User: This target surface poses a mixed problem. Greasy side chains lie among several lysines, while a tyrosine sits close to acidic residues. A binder must cover the oily parts without wasting the charges. The target is an HTH rpiR-type domain-containing protein, from a family whose helix-turn-helix domains typically bind DNA. The binder is a 90-residue minibinder.
Target sequence: MFLKNLKQHYDRLSVNEQEVIDYLMRQKEIESLTLKTISNELFISSSTVIRACKKLGYQTYNELRYDLRLSKELKKIKPS
Starting binder sequence: DDDEEDRREKRRLKRLMRRFNKLMDEAEDGMDAAEERVDELRERKEKGEADEEEDEELDILRFLIAFLNDFAYQAFENWRRALRRVRRLQ

Computed backbone of the complex, before any changes:
């Protein structure tokens, strides 16, 4: 669960690694965001993005993206 | 003096961070409990045992889960803001 991983690991991220995670949290939609697009947008290396993911407990960026997308979809749930 | 004010402010910020961590924990516990009840109600509905009150409860629980999720992320934002202020005082 993305929030639990944030809570446990965020303060261990470097400044650039935190910038990556903060950027992803701000986006309304993340399915189109690749390592390349993130790296280009933030002027941060792809290995920094990968390290941020691993420090949060994910094996890959795609794992993080999947978990973060689920969290964002939860914000859209309303009582019927 | 300035050094003493900085140490005092750092202690205050760290106390706030602990409080926000606790709020996040409590929200997560509430979401887990609500999701467990949602699972129970879904099973009863699949068996044809649900009634109108249980359908209403399911709607309320879904709203509660969404509310707690949003609350927990706002608590995280405040925790992050405090962390950055602590780091600026170093």
What does the starting interface look like?

Expert: First, a caution: every structure and every outcome here is computed, and none comes from a binding experiment. In the model, two binder helices do the work. On helix 1, Met24, Asp25 and Glu28 meet target Lys7, and Glu28 also reaches target Met1. On helix 2, Tyr73 and Phe76 cover target Leu3, Leu6 and Met25, while Trp79, Arg80, Leu83 and Arg84 gather around target Tyr10, Asp11 and Asp22. This starting binder is the first template, and a change joins it only if the modelled interface improves.

User: Take I65V/L83V, two trimmed side chains on helix 2. What happens?

Expert: Ile65 only grazes target Leu74, whereas Leu83 packs on target Tyr10 and Asp11. With both changes the modelled interface deteriorates, so the template stays. No trustworthy placement emerges for either valine, so the contacts cannot say which one matters. Lost bulk is a possible reason.

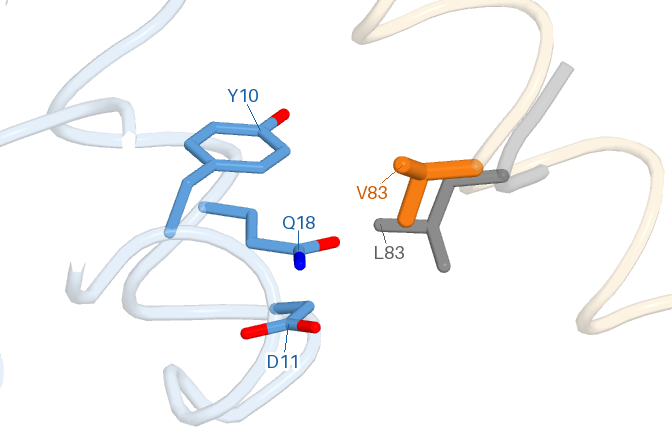
L83V near target Tyr10, Asp11 and Gln18, with the old side chain in gray, the new one in orange and the target in blue. Only one of the repeated predictions is pictured each time, with dashes for its possible hydrogen bonds; the description keeps to bonds found in a majority of the models.

User: F63Q/I65D puts two polar residues on helix 2. Does the surface accept them?

Expert: Phe63 packs on target Pro79, and Ile65 has its faint touch on Leu74. The modelled interface holds level, and the template is unchanged. Gln63 and Asp65 make only marginal contacts with those same residues. Elsewhere, binder Asp32 gains a salt bridge with target Lys4, which may help offset the lost greasy contact.

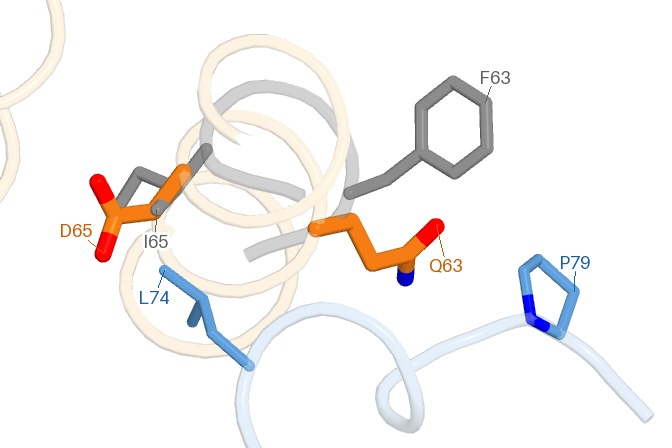
F63Q and I65D beside target Leu74 and Pro79.

User: On helix 1, E28L swaps a charge for a greasy side chain. Glu28 faces a lysine, doesn't it?

Expert: Yes, it forms a salt bridge with target Lys7 and packs on Met1. Even so, the modelled interface improves with leucine, and E28L enters the template. Leu28 packs on target Leu3 and Lys4, while neighbouring Asp25 still contacts Lys7. Presumably the nonpolar side chain suits Leu3 better, and a nearby acid still serves the lysine.

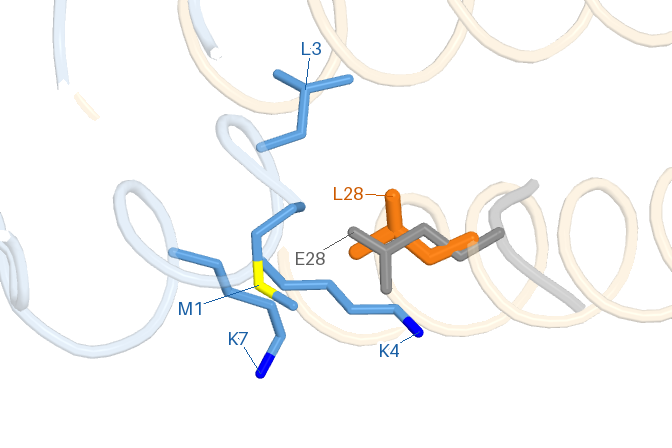
E28L beside target Met1, Leu3, Lys4 and Lys7.

User: Next is E35F/N69V, one change on each helix. What do the old residues do?

Expert: Glu35 has no steady target contact. Asn69 packs on target Leu74 and hydrogen-bonds to the backbone of Ser71. Together the two changes improve the modelled interface, and both are carried forward. Phe35 now packs on Leu74, and Val69 on Leu74 and Lys75. More nonpolar surface around Leu74 is a plausible reason, though the pair cannot be separated.

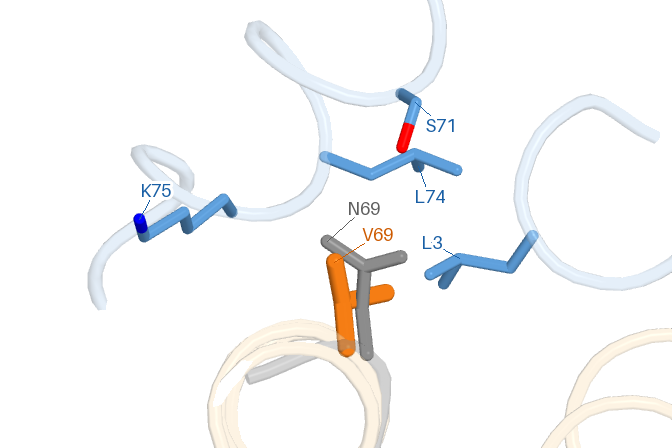
N69V beside target Leu3, Ser71, Leu74 and Lys75.

User: What about F76H/R87W on helix 2?

Expert: Phe76 packs on target Leu6, Tyr10 and Met25, and Arg87 hydrogen-bonds to the backbone of Asp11. The prediction barely moves, so neither change is kept. His76 still covers Leu6 and Tyr10 but loses Met25, while Trp87 packs on target Val15. One contact may be making up for another.

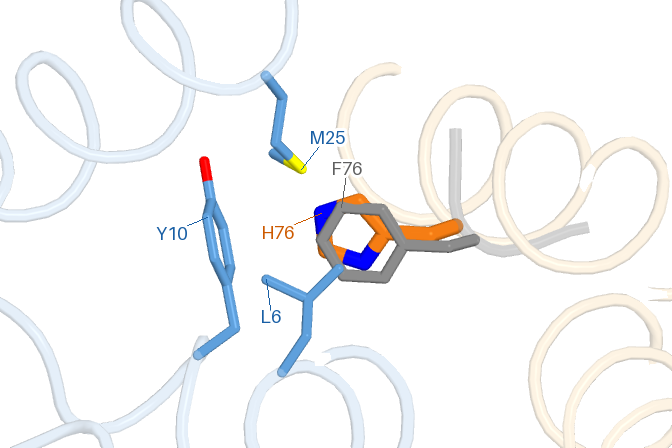
F76H beside target Leu6, Tyr10 and Met25.

User: D70I/Y73E removes one acid from helix 2 and adds another. Tyr73 looks busy already.

Expert: It is: Tyr73 packs on target Phe2, Leu3, Met25, Ser71 and Lys75, and hydrogen-bonds to Ser71. Asp70 merely brushes Lys75. With both changes the modelled interface improves, and the template takes them in. Ile70 packs on Lys75, and Glu73 forms a salt bridge with it while keeping Leu3. The new charge pairing probably helps, but the two changes were made together, so neither can claim the gain.

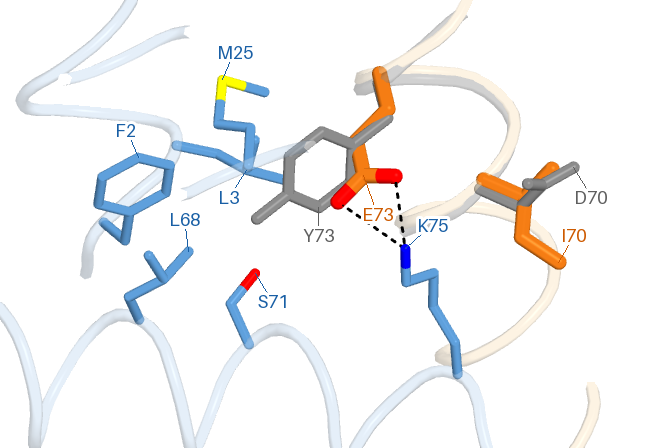
Y73E and D70I near target Phe2, Leu3, Met25, Leu68, Ser71 and Lys75.

User: F63Y/L83F plays with aromatic rings on helix 2. Any effect?

Expert: In the current template, Phe63 packs on target Ile77 and Leu83 has no steady contact. The modelled interface stays where it was, and the template does too. Tyr63 keeps Ile77, and Phe83 reaches Asp11. That added touch brings no visible benefit, perhaps because an aromatic ring gains little from an acidic side chain.

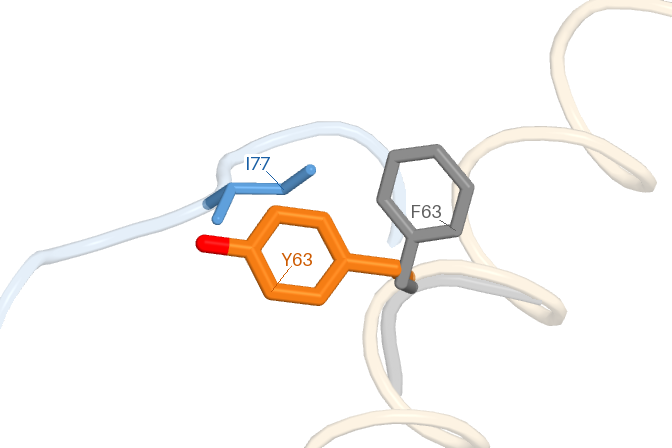
F63Y beside target Ile77.

User: Consider D25E/A66S: a longer acid on helix 1 and a small polar residue on helix 2.

Expert: Asp25 packs on target Lys7 and forms a salt bridge with it; Ala66 packs on Lys75 and Ile77. The outcome is a draw, and neither change is adopted. Glu25 still packs on Lys7, but without the salt bridge. Ser66 hydrogen-bonds to the backbone of Lys75 and gives up Ile77, so a polar contact seems to replace a greasy one.

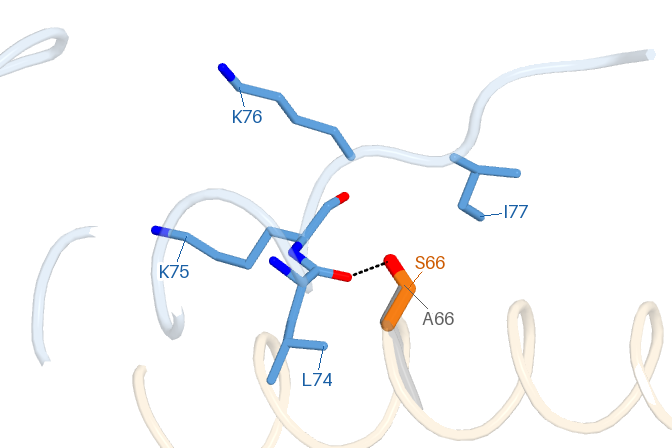
A66S beside target Leu74, Lys75, Lys76 and Ile77.

User: I65A/R87N shortens two helix 2 side chains. How much do they matter by now?

Expert: Ile65 now packs properly on target Leu74, while Arg87 only skims Asp11 and Gln18. The modelled interface deteriorates, and the template keeps both old residues. Neither Ala65 nor Asn87 has a steady target contact. The missing bulk at 65 is the likelier cause, since Arg87 had little to lose, but this pair cannot prove it.

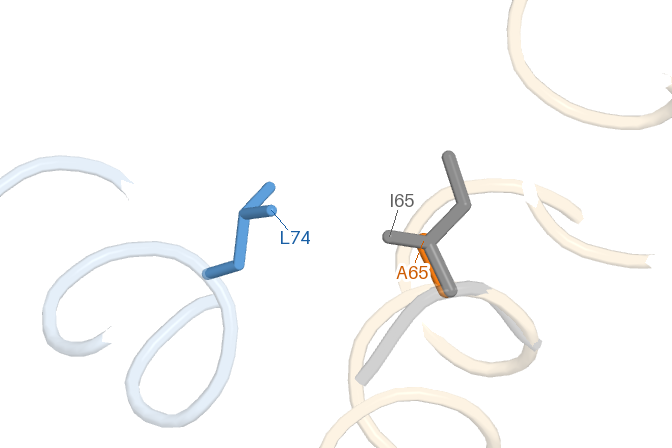
I65A beside target Leu74.

User: F63Y/R84Q repeats the tyrosine and takes a positive charge away from helix 2. What is at stake?

Expert: Arg84 has a salt bridge with target Asp22 and a hydrogen bond to Tyr10; Phe63 packs on Ile77. Surprisingly, the prediction is essentially unchanged, and the template stands. Gln84 contacts nothing steadily, and Tyr63 still packs on Ile77. Binder Arg80 also pairs with Asp22 in the template, which may make Arg84 partly redundant.

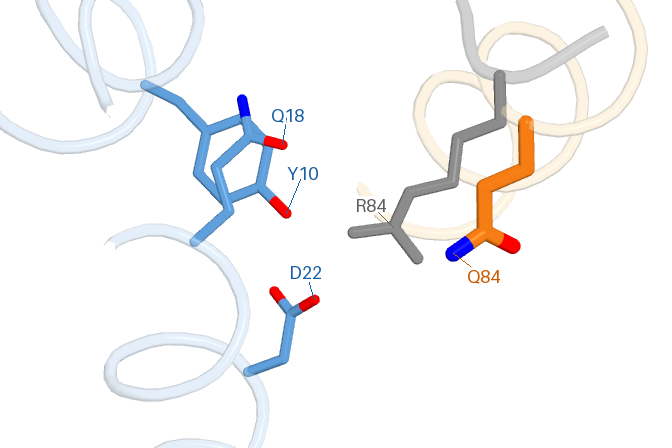
R84Q near target Tyr10, Gln18 and Asp22.

User: K47R/A66S brings the serine back with a different partner. Does that clarify it?

Expert: Somewhat. Lys47, on helix 1, has no steady target contact, and Ala66 packs on target Lys75 and Ile77. Again the modelled interface neither gains nor loses, and the template is kept. Arg47 stays clear of the target, and Ser66 repeats its hydrogen bond to the backbone of Lys75. The same trade at 66 again looks neutral.

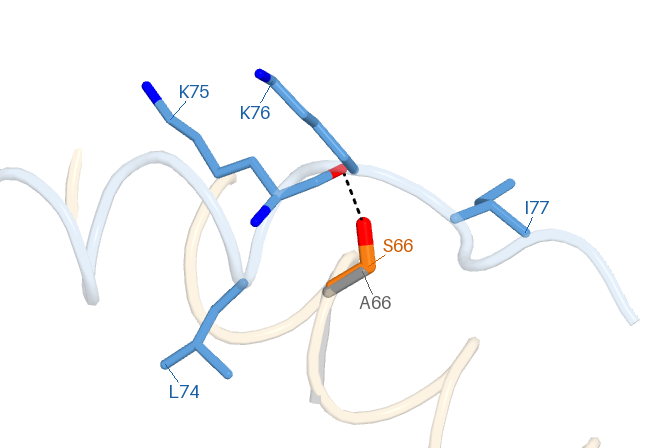
A66S, here paired with K47R, beside target Leu74, Lys75, Lys76 and Ile77.

User: N21L/R84E goes further at 84, with a full charge reversal. And Asn21?

Expert: Asn21, on helix 1, hydrogen-bonds to target Lys7, and Arg84 holds Asp22 and Tyr10. Once more the modelled interface is about as good as before, and the template does not change. Leu21 hardly meets Lys7, and Glu84 sits near Asp22 with the same charge. That should be unfavourable, so the contacts do not really explain the tie.

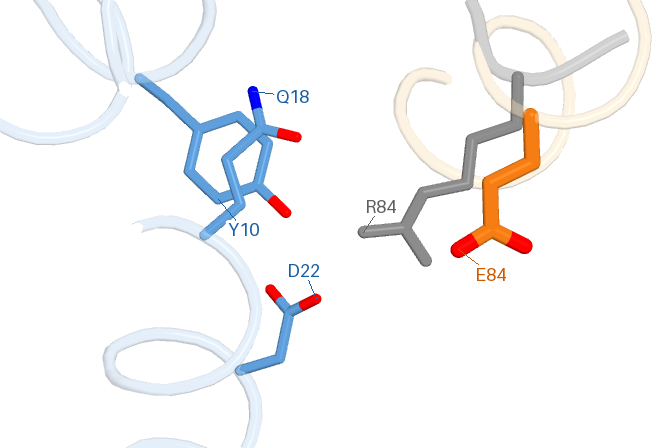
R84E near target Tyr10, Gln18 and Asp22.

User: I65F comes alone, with a bigger greasy side chain on Leu74. What then?

Expert: Ile65 packs on target Leu74 in the template. With phenylalanine the modelled interface deteriorates, so isoleucine remains. Phe65 makes only slight contact with Leu74. The larger ring probably fits less well here, so extra greasy surface is no help unless it reaches its partner.

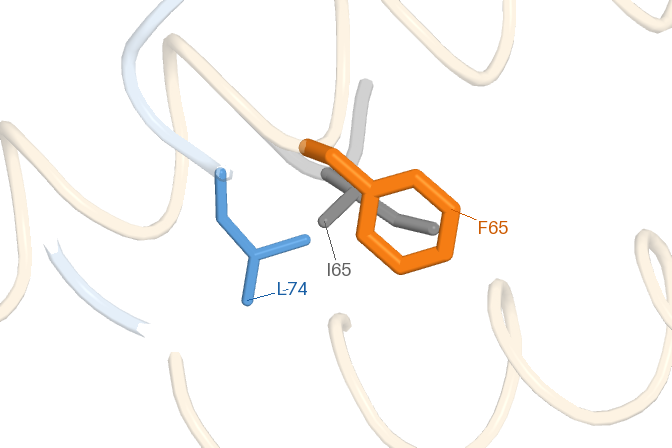
I65F beside target Leu74.

User: N21F/L28P alters two helix 1 positions, one of them to proline. What do they hold now?

Expert: Asn21 hydrogen-bonds to target Lys7, and Leu28 packs on Leu3 and Lys4. The modelled interface deteriorates severely, and both changes are dropped. The model cannot place either new residue reliably. Proline commonly disrupts helices, which makes it the natural suspect, though Phe21 arrives with it.

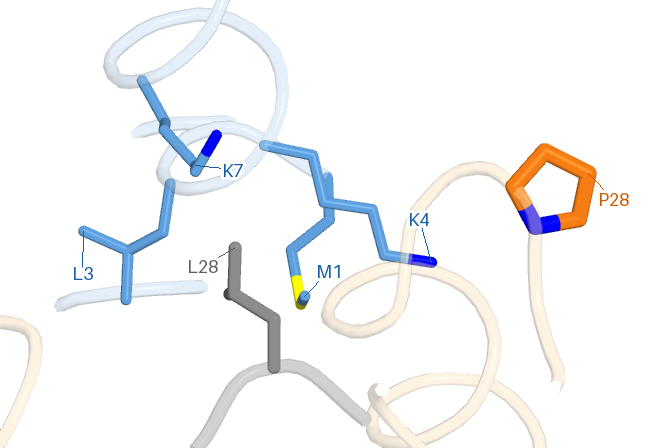
L28P laid onto the template's modelled position, beside target Met1, Leu3, Lys4 and Lys7.

User: Then F63Y by itself. Does the added hydroxyl matter?

Expert: Phe63 packs on target Ile77. On its own, the change leaves the modelled interface level, and phenylalanine stays in the template. Tyr63 packs on Ile77 too. Both are aromatic and similar in size, which probably explains why they look interchangeable.

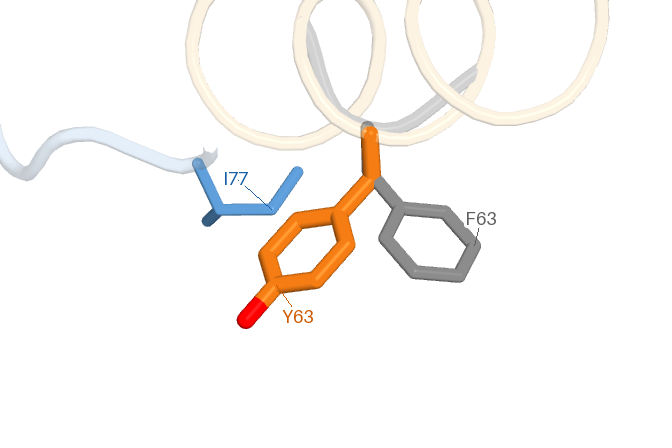
F63Y alone beside target Ile77.

User: R62I/F76M makes one position greasier and another more flexible, both on helix 2.

Expert: Arg62 hydrogen-bonds to the backbone of target Lys78, and Phe76 packs on Leu6, Tyr10 and Met25. The modelled interface deteriorates sharply, and the template is retained. Ile62 packs on Ile77, and Met76 on Leu3, Leu6 and Lys7, no longer on Tyr10. Met24 and Leu28 also lose Leu3, and Asp25 loses Lys7. Met76 may be crowding helix 1's place on the target, but R62I could contribute.

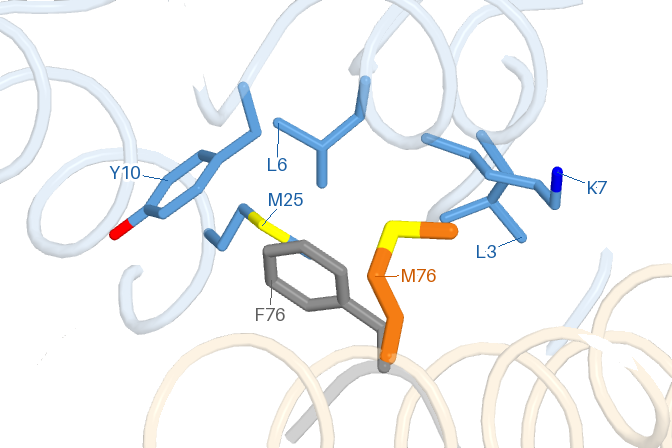
F76M beside target Leu3, Leu6, Lys7, Tyr10 and Met25.

User: M24D places an acid on helix 1, close to a lysine. Could it pair up?

Expert: Met24 packs on target Leu3 and Lys7. Despite the nearby lysine, the modelled interface collapses, and methionine stays. Asp24 has no dependable placement. As this is a single change, the loss belongs to position 24, probably because a short charged residue cannot replace methionine's greasy cover over Leu3.

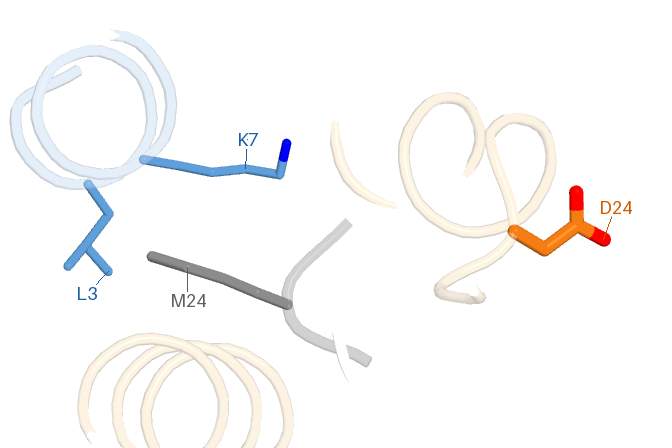
M24D laid onto the template's modelled position, beside target Leu3 and Lys7.

User: And R42E, a charge reversal further along helix 1?

Expert: Arg42 has no steady contact with the target. The prediction stays flat, and the change is not carried forward. Glu42 touches nothing either, which fits a position away from the interface.

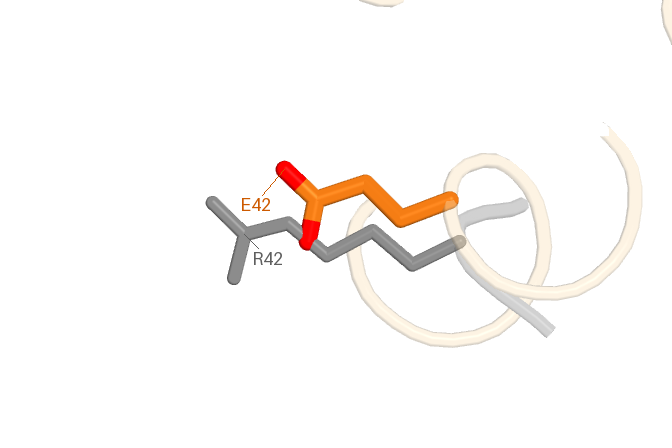
R42E, with no target residue close enough to be drawn.

User: So which design is the overall best?

Expert: It is the template carrying E28L, E35F, N69V, D70I and Y73E. Its modelled interface is far better than the starting one, and the model is confident of it.
Final binder sequence: DDDEEDRREKRRLKRLMRRFNKLMDEALDGMDAAFERVDELRERKEKGEADEEEDEELDILRFLIAFLVIFAEQAFENWRRALRRVRRLQ

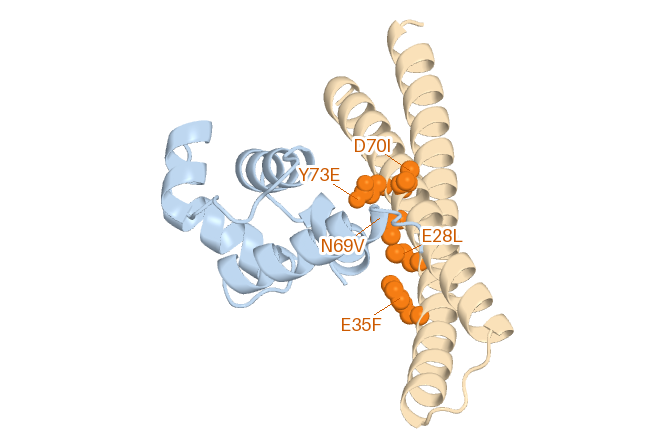
The whole final complex, with the target in pale blue, the binder in pale orange and the changed side chains as orange spheres.

User: What, then, does this target want from a binder?

Expert: The predictions favor greasy side chains on helix 1 at 24 and 28, over target Leu3, with an acid at 25 for Lys7. Aspartate at 24 is strongly disfavored, and proline at 28 is best avoided, although it was only modelled alongside N21F. Around target Leu74, they favor Phe35 and Val69 as a pair, plus isoleucine at 65. Phenylalanine at 65 is worse by itself, and alanine is worse in company. Aspartate there was neutral only in the starting binder, before Ile65 packed firmly.

For target Lys75, Ile70 and Glu73 are favored together. At 76, an aromatic residue over Leu6 and Tyr10 looks safer than methionine, though both variants came with a partner. Several positions are forgiving: 63 accepts tyrosine, 66 accepts serine, and 84 tolerates losing its charge, even though its salt bridge looks important. A visible contact is therefore not always one the prediction depends on. The general pattern is to cover the greasy patches with side chains that fit, and to place acids where they can reach a lysine without giving up that cover.